# Substitutions in a nanobody against an ABC transporter ATP-binding protein

The target is amino acid/amide ABC transporter ATP-binding protein 1, HAAT family, from Pseudomonadota: MTEPVLSTHALTKRFGALVANEAVSLDLRPGEVHALIGPNGAGKSTLVGQICGAIKPDEGRVQFLGRDVTEQSTRTRARSGLGRTFQISALAMEDSVLQNVVLGAMGAAGTVWHFLRPAMKDLTIRQKAEQALERVGLSDLASLRTGEISHGQRRRLEVAVALTLSPKAFVMDEPMAGLGAEGTRELTALLDELRQEAPILLVEHDMDVVFSLADRITVLNYGRVIATGSTAEIRSDPEVRRAYLGEES

The starting binder is a 125-residue nanobody: QVQLQESGGGLVQAGGSLRLSCTTSGFTSSIKIMSWFRQAPGEEREFVGAISWDGGDTDYADSVKGRFTISRDNAKNTFYLQMNSLKTEDTAVYYCAAEGGFHFISTKPEDYDYWGQGTQVTVSS

The two are predicted to dock like this:
């Protein structure tokens, strides 16, 4: 199985006169962490939106698991296994850790009429939620209120919620944002283990994380791919260095 | 603050090998890239190669590719330049340099904030 799990083919998106993405192609391979980096305004959020279905491309295609998904909704792509963690603010802070994961598992089961109280007693949904918590190391905290756990623990909880969708790939948009050094280290270790189950498209600004975790890096600047390569190739690329010297703060 | 100390220079016959060390000390938490430069008499400093602080990524000047290897001792703050198949044109003062806080390799000496004192390598025919 050497085919990519997820790929884009010349994605182009315009907002009036602004070309936010111009002919952007990348792929995500089995077992891979592929980082997407670039200066602010480089078009990373627009590219993620086109991949996940929140933004319709003006040109180009998205392929996922060998199928053209370009016209599919965000919901349809998620049900097909495209896991997403950027909905961090969706955690119910007054609910327990386990209740938040059960809410994710309810969504994976469909839009039908499961309520939280009965879903907590549904063996299939409960077991799926508990397995997701075990995967992220939060089983001991399952009964705590979500507002009582740390920021880093809440980031891992968001991964657990995404796991309830049985993902075939992850798209993670700045998962380290707002974490301290300990939280970042813990989440980095978790992501390093998760790549074996589903490859990760990682959007990050923390270069320590990118260079420690990624197998390949794609660099956007002004809506275009300026480089794709290994960490060594990207470190040595003078065009990449120039893009960051001019835009990095 | 950050201090770099080279060692291991000396006289060697052409075709021989030599291993240089760069020991780092002081406030090293900001260092992301370590580089080796060299300077022959009457010439400007020339990039030799670089290694990421974590030891995972390396790059080399074309003139030394395949002959020189940079490595890090995982247990120590020491970086090495292994020089094999040495040529008389490799004769120079070799410097260890560091660029604080920036993750991308530069081949320009002016981009490096911290420098060692240098160690002489002389390759005789």
């Amino acid at each position: 199985m050497t085919e990519p799990v997820l790929s884009t083919h010349a994605l182009t998106k315009r907002f009036g006169a602004l070309v936010a993405n111009e002919a952007v192609s990348l792929d995500l391979r089995p077992g891979e962490v592929h980082a997407l980096i670039g200066p602010n305004g480089a078009g990373k959020s627009t590219l993620v939106g086109q991949i996940c279905g929140a933004i319709k491309p003006d040109e180009g295609r998205v392929q996922f698991l060998g199928r053209d998904v370009t016209e599919q909704s965000t919901r349809t792509r998620a049900r097909s296994g495209l896991g997403r963690t950027f909905q961090i603010s969706a955690l119910a802070m007054e609910d327990s850790v386990l209740q938040n994961v059960v809410l994710g598992a309810m969504g994976a089961a469909g839009t039908v009429w499961h309520f939280l109280r009965p879903a907590m007693k549904d063996l299939t949904i409960r077991q799926k939620a508990e397995q997701a918590l075990e995967r992220v190391g939060l089983s001991d905290l399952a009964s705590l209120r979500t507002g009582e756990i740390s920021h880093g623990q809440r980031r891992r909880l968001e991964v657990a919620v995404a796991l309830t969708l049985s993902p075939k790939a992850f798209v993670m948009d700045e998962p380290m944002a707002g974490l301290g050094a300990e939280g970042t280290r813990e989440l980095t270790a978790l992501l390093d283990e998760l790549r074996q189950e589903a490859p990760i498209l990682l959007v990050e600004h923390d270069m320590d994380v990118v260079f420690s975790l990624a197998d390949r890096i794609t660099v956007l600047n002004y809506g275009r791919v300026i480089a794709t390569g290994s960490t060594a190739e990207i470190r040595s690329d003078p065009e990449v260095r120039r893009a960051y010297l001019g835009e990095e703060s | 603050q950050v201090q770099l100390q080279e060692s291991g220079g000396g006289l060697v016959q052409a075709g021989g090998s030599l291993r240089l060390s760069c020991t780092t000390s002081g406030f090293t938490s900001s260092i992301k890239i370590m580089s080796w430069f060299r300077q022959a008499p009457g010439e400007e400093r020339e990039f030799v190669g670089a290694i990421s602080w974590d030891g995972g990524d390396t790059d080399y000047a074309d003139s030394v590719k395949g002959r020189f290897t940079i490595s890090r001792d995982n247990a120590k703050n020491t970086f090495y330049l292994q020089m094999n198949s040495l040529k008389t044109e490799d004769t120079a003062v070799y410097y260890c340099a560091a660029e604080g806080g920036f993750h991308f390799i530069s081949t320009k000496p002016e981009d490096y904030d911290y420098w060692g004192q240098g160690t002489q390598v002389t390759v005789s025919s």

The site is mostly helical, spanning target residues from Met207 to Phe211 and from Thr231 to Leu245. The binder meets it chiefly through its CDR2 and CDR3 loops. Numbering runs sequentially along each chain, so every residue above 200 is the target's.

All structures and outcomes here come from comparing computed predictions, and none is measured. Each trial modifies the current lead, initially the starting binder.

## Phe102 to Pro and Ser106 to Gly

Problem: Could Phe102 to Pro with Ser106 to Gly cost the binder some grip?

Solution: Yes, the predicted grip loosens greatly. Both original CDR3 residues rest against target Arg241, and Phe102 also meets Leu245. The variant cannot be placed reliably, and this trial cannot apportion the blame.

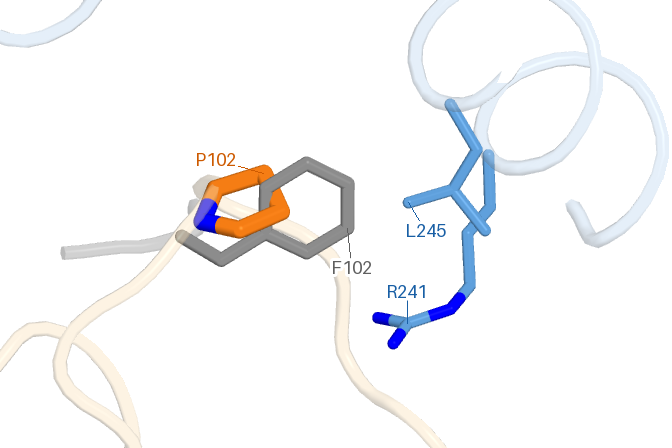
Phe102 to Pro, overlaid on the earlier pose near target Arg241 and Leu245, with the old side chain gray, the new orange and target residues blue. Throughout, dashed lines are the polar contacts of just the one model drawn; the text counts only contacts that most of the models share.

## Ile105 to Asp

Problem: Does the Ile105 to Asp variant hold on more tightly?

Solution: Seemingly not; its modelled grip is far looser. In CDR3, Ile105 lies against target Arg235, and their backbones share a hydrogen bond. Aspartate might seem a natural partner for arginine, yet no dependable pose emerges, suggesting that nonpolar packing matters more here.

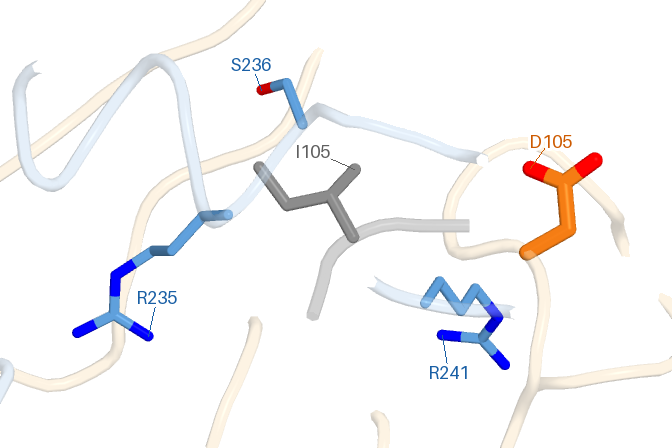
Ile105 to Asp, overlaid on the earlier pose near target Arg235, Ser236 and Arg241.

## His103 to Tyr and Ile105 to Phe

Problem: With His103 to Tyr and Ile105 to Phe, is binding stronger or weaker?

Solution: Stronger, by prediction, and this becomes the current lead. In CDR3, Tyr103 keeps histidine's packing against target Met207, Asp208 and Phe211, and its hydrogen bonds to Asp208 and Arg235. Phe105 keeps the Arg235 contacts and reaches Ser236, while binder Phe104 picks up Met207. Larger rings may cover the surface better, but neither substitution earns the credit alone.

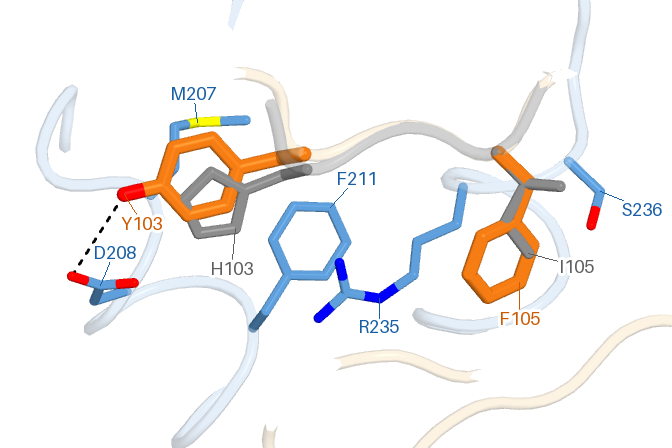
His103 to Tyr and Ile105 to Phe, with target Met207, Asp208, Phe211, Arg235 and Ser236.

## Ser106 to Gly

Problem: Could Ser106 to Gly alone loosen the binder's grip?

Solution: No, the computed grip tightens, and Gly106 is carried forward. Serine leans on target Arg241, whereas glycine only grazes it. Glycine's small size and flexibility may let CDR3 settle more comfortably. This casts suspicion on Pro102 in the first trial, although the neighboring residues have since changed.

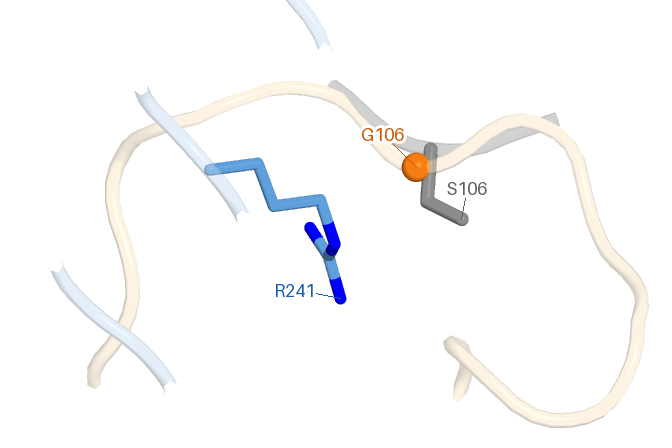
Ser106 to Gly beside target Arg241.

## Gly100 to Val

Problem: Does the Gly100 to Val variant hold the target more tightly?

Solution: Seemingly yes; predicted binding improves, and Val100 joins the current lead. Neither residue at this CDR3 position keeps contact with the target, so contacts do not explain the gain. Valine may restrain the loop in a useful shape.

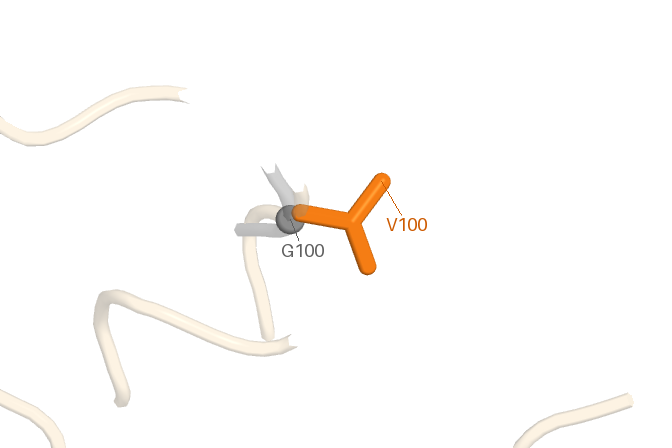
Gly100 to Val, with no target residue close enough to draw.

## Phe105 to Lys

Problem: Which word fits binding after Phe105 to Lys: stronger or weaker?

Solution: Weaker, by a wide predicted margin. Phenylalanine lies against target Arg235, while the lysine variant finds no convincing placement. Charge repulsion is possible, but aspartate also fares badly here, so a need for a hydrophobic side chain fits better.

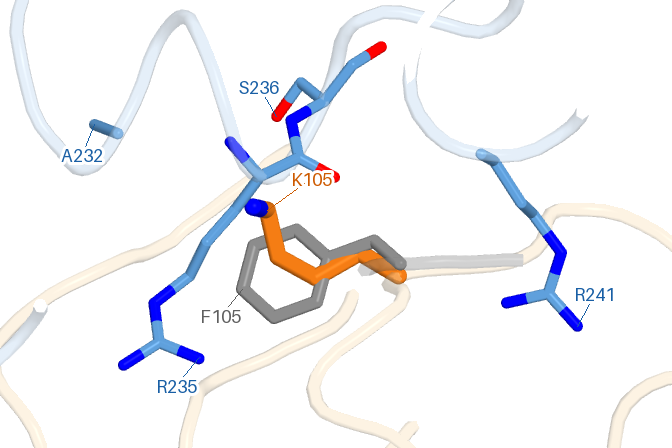
Phe105 to Lys, overlaid on the earlier pose near target Ala232, Arg235, Ser236 and Arg241.

## Asp57 to Ser and Phe102 to Tyr

Problem: Could Asp57 to Ser with Phe102 to Tyr cost some grip?

Solution: Yes, the modelled grip loosens sharply, leaving the pose uncertain. In CDR2, Asp57 forms a salt bridge with target Arg235 and hydrogen bonds to Thr231 and the Ala232 backbone. Binder Phe102 touches Arg241, Tyr244 and Leu245. The lost charge, the added ring hydroxyl or both could be responsible.

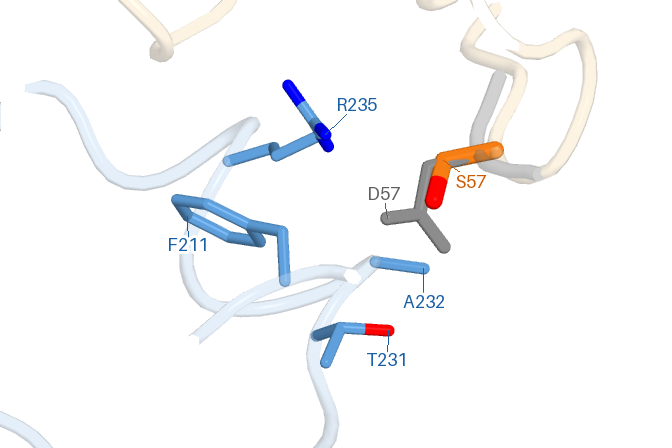
Asp57 to Ser, with target Phe211, Thr231, Ala232 and Arg235.

## Phe104 to Tyr

Problem: Does the Phe104 to Tyr variant hold on more firmly?

Solution: Seemingly not; binding is predicted to be far weaker, with no trustworthy pose. In CDR3, Phe104 nestles among target Ile37, Phe211, Ile234, Val240, Arg241 and Tyr244. This largely hydrophobic pocket probably lacks room or a partner for a hydroxyl.

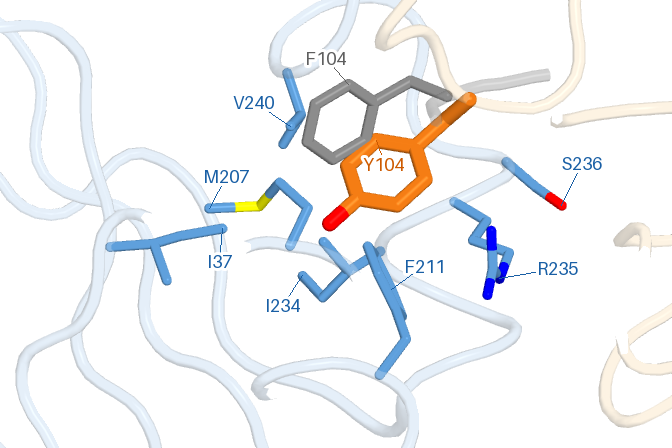
Phe104 to Tyr, overlaid on the earlier pose near target residues including Ile37, Phe211, Ile234 and Val240.

## Gly106 to Asp

Problem: Pick the word for binding after Gly106 to Asp: stronger or weaker?

Solution: Much weaker, as computed. Asp106 gains a salt bridge with target Arg241, but that arginine loses its salt bridge with binder Glu99 and its hydrogen bond to the Phe104 backbone. The new pairing appears to displace more valuable ones.

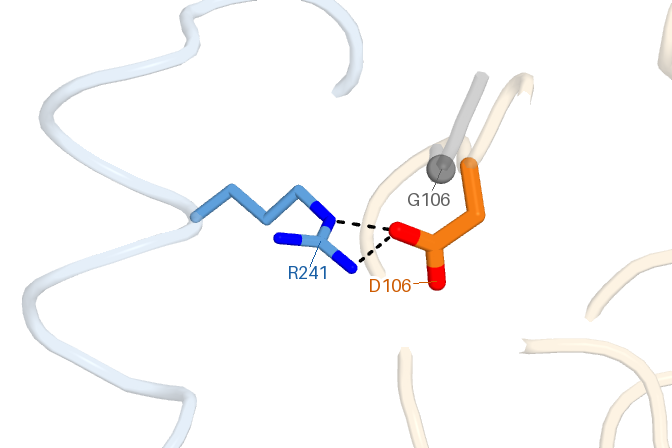
Gly106 to Asp beside target Arg241.

## Ser52 to Glu

Problem: Could Ser52 to Glu weaken the binder's hold?

Solution: Yes, the predicted hold loosens. Both residues at this CDR2 position touch target Arg235, but glutamate gains no salt bridge, and binder Asp59 loses its hydrogen bond to Ser236. A longer acidic side chain may disturb an already acidic loop.

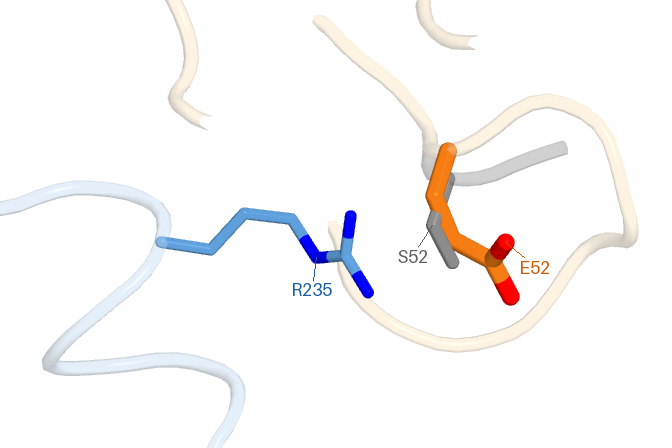
Ser52 to Glu beside target Arg235.

## Phe104 to Met

Problem: Does the Phe104 to Met variant grip more tightly?

Solution: Seemingly not; its expected grip is far looser. Phenylalanine occupies the pocket around target Phe211 and Val240, whereas the methionine variant has no reliable placement. Hydrophobicity alone seems insufficient, and the flat, rigid ring probably matters.

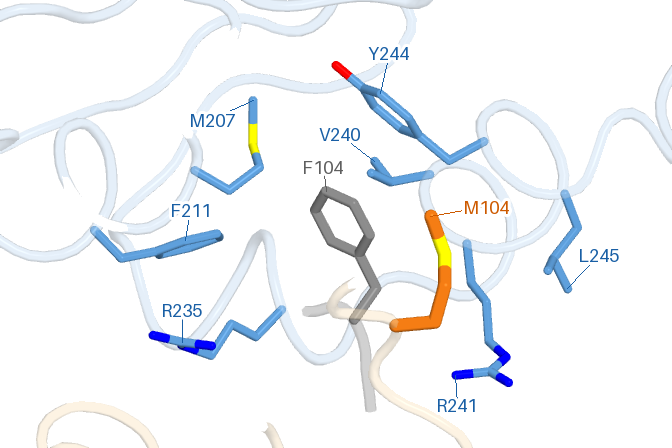
Phe104 to Met, overlaid on the earlier pose near target residues including Phe211, Val240, Arg241 and Tyr244.

## Thr58 to Trp

Problem: Is binding stronger or weaker with Thr58 to Trp?

Solution: Far weaker in the prediction, which settles on no clear pose. In CDR2, Thr58 makes no lasting target contact, so contacts leave this unexplained. A bulky ring might displace its binder neighbors Asp57 and Asp59.

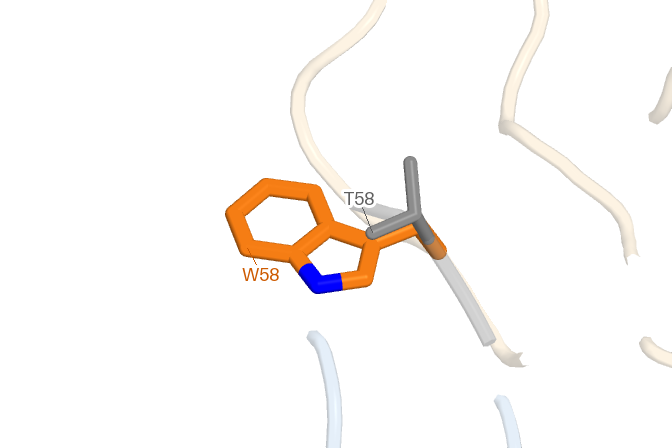
Thr58 to Trp, overlaid on the earlier pose, with no target residue close enough to draw.

## Gly106 to Pro

Problem: Could Gly106 to Pro cost the binder some grip?

Solution: Yes, the computed grip loosens greatly. Like glycine, proline only brushes target Arg241, yet that arginine again loses its bonds to binder Glu99 and the Phe104 backbone. Binder Asp111 also comes near the like-charged Glu247. Proline's rigidity may distort the loop.

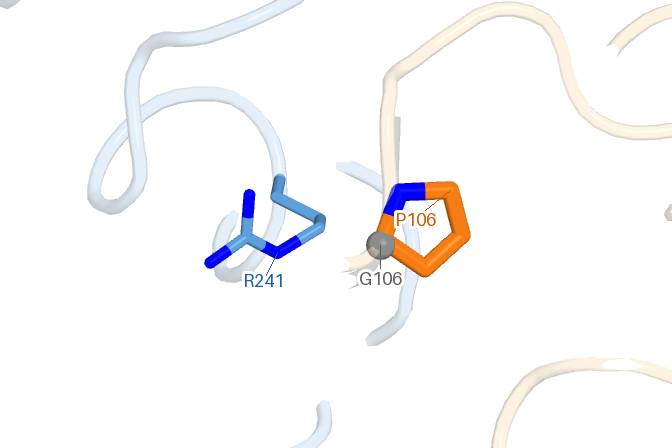
Gly106 to Pro beside target Arg241.

## Phe102 to Trp and Phe104 to Trp

Problem: Do Phe102 to Trp and Phe104 to Trp together tighten the hold?

Solution: Seemingly not; the modelled hold is far looser. Trp102 keeps its predecessor's contacts and adds target Glu248. Trp104 loses target Ile37, Ile234 and the backbone hydrogen bond to Arg241. That suggests a poor pocket fit, though neither substitution is tested alone.

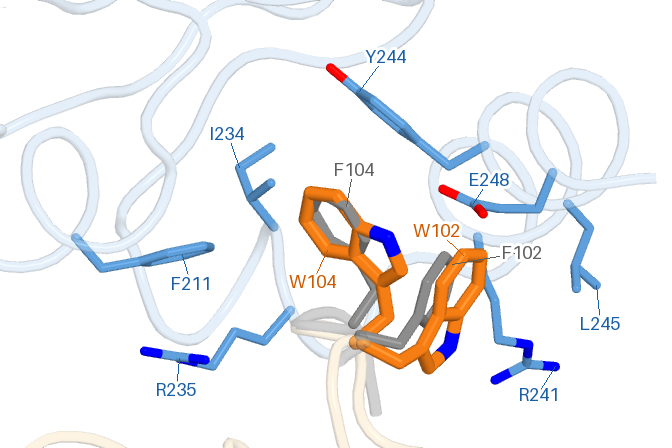
Phe102 to Trp and Phe104 to Trp, with target residues including Phe211, Ile234, Arg241 and Glu248.

## What the target wants

The best design, predicted to bind far better than the start, carries Gly100 to Val, His103 to Tyr, Ile105 to Phe and Ser106 to Gly: QVQLQESGGGLVQAGGSLRLSCTTSGFTSSIKIMSWFRQAPGEEREFVGAISWDGGDTDYADSVKGRFTISRDNAKNTFYLQMNSLKTEDTAVYYCAAEVGFYFFGTKPEDYDYWGQGTQVTVSS

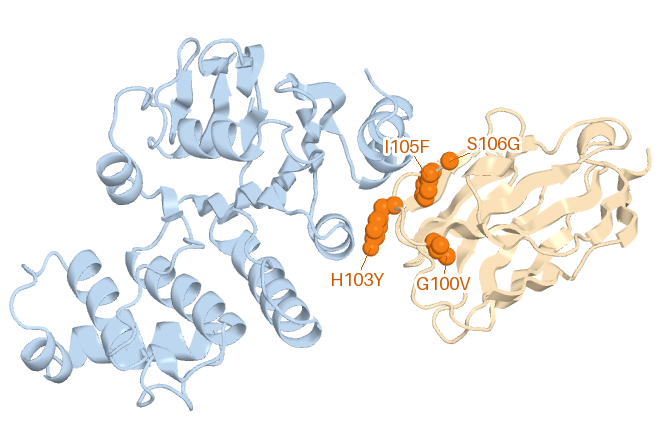
The final complex, with the target pale blue, the binder pale orange and side chains that differ from the start as orange spheres.

The predictions favor an aromatic stretch in the binder's CDR3. Phe104 fills the hydrophobic pocket, Phe102 covers target Arg241, Tyr244 and Leu245, and Tyr103 and Phe105, favored as a pair, meet Asp208 and Arg235. Valine at 100 and glycine at 106 appear to help through loop shape.

Around this core, the favored design pairs charges: binder Lys32 with target Asp208, Asp57 with Arg235, and Glu99 and Asp111 with Arg241. It also keeps serine at 52 and the hydrogen bond from binder Asp59 to Ser236.

The predictions disfavor either charge at 105, tyrosine or methionine at 104, aspartate or proline at 106, glutamate at 52 and tryptophan at 58. Keeping Phe102 is prudent, although its replacements appear only alongside other substitutions.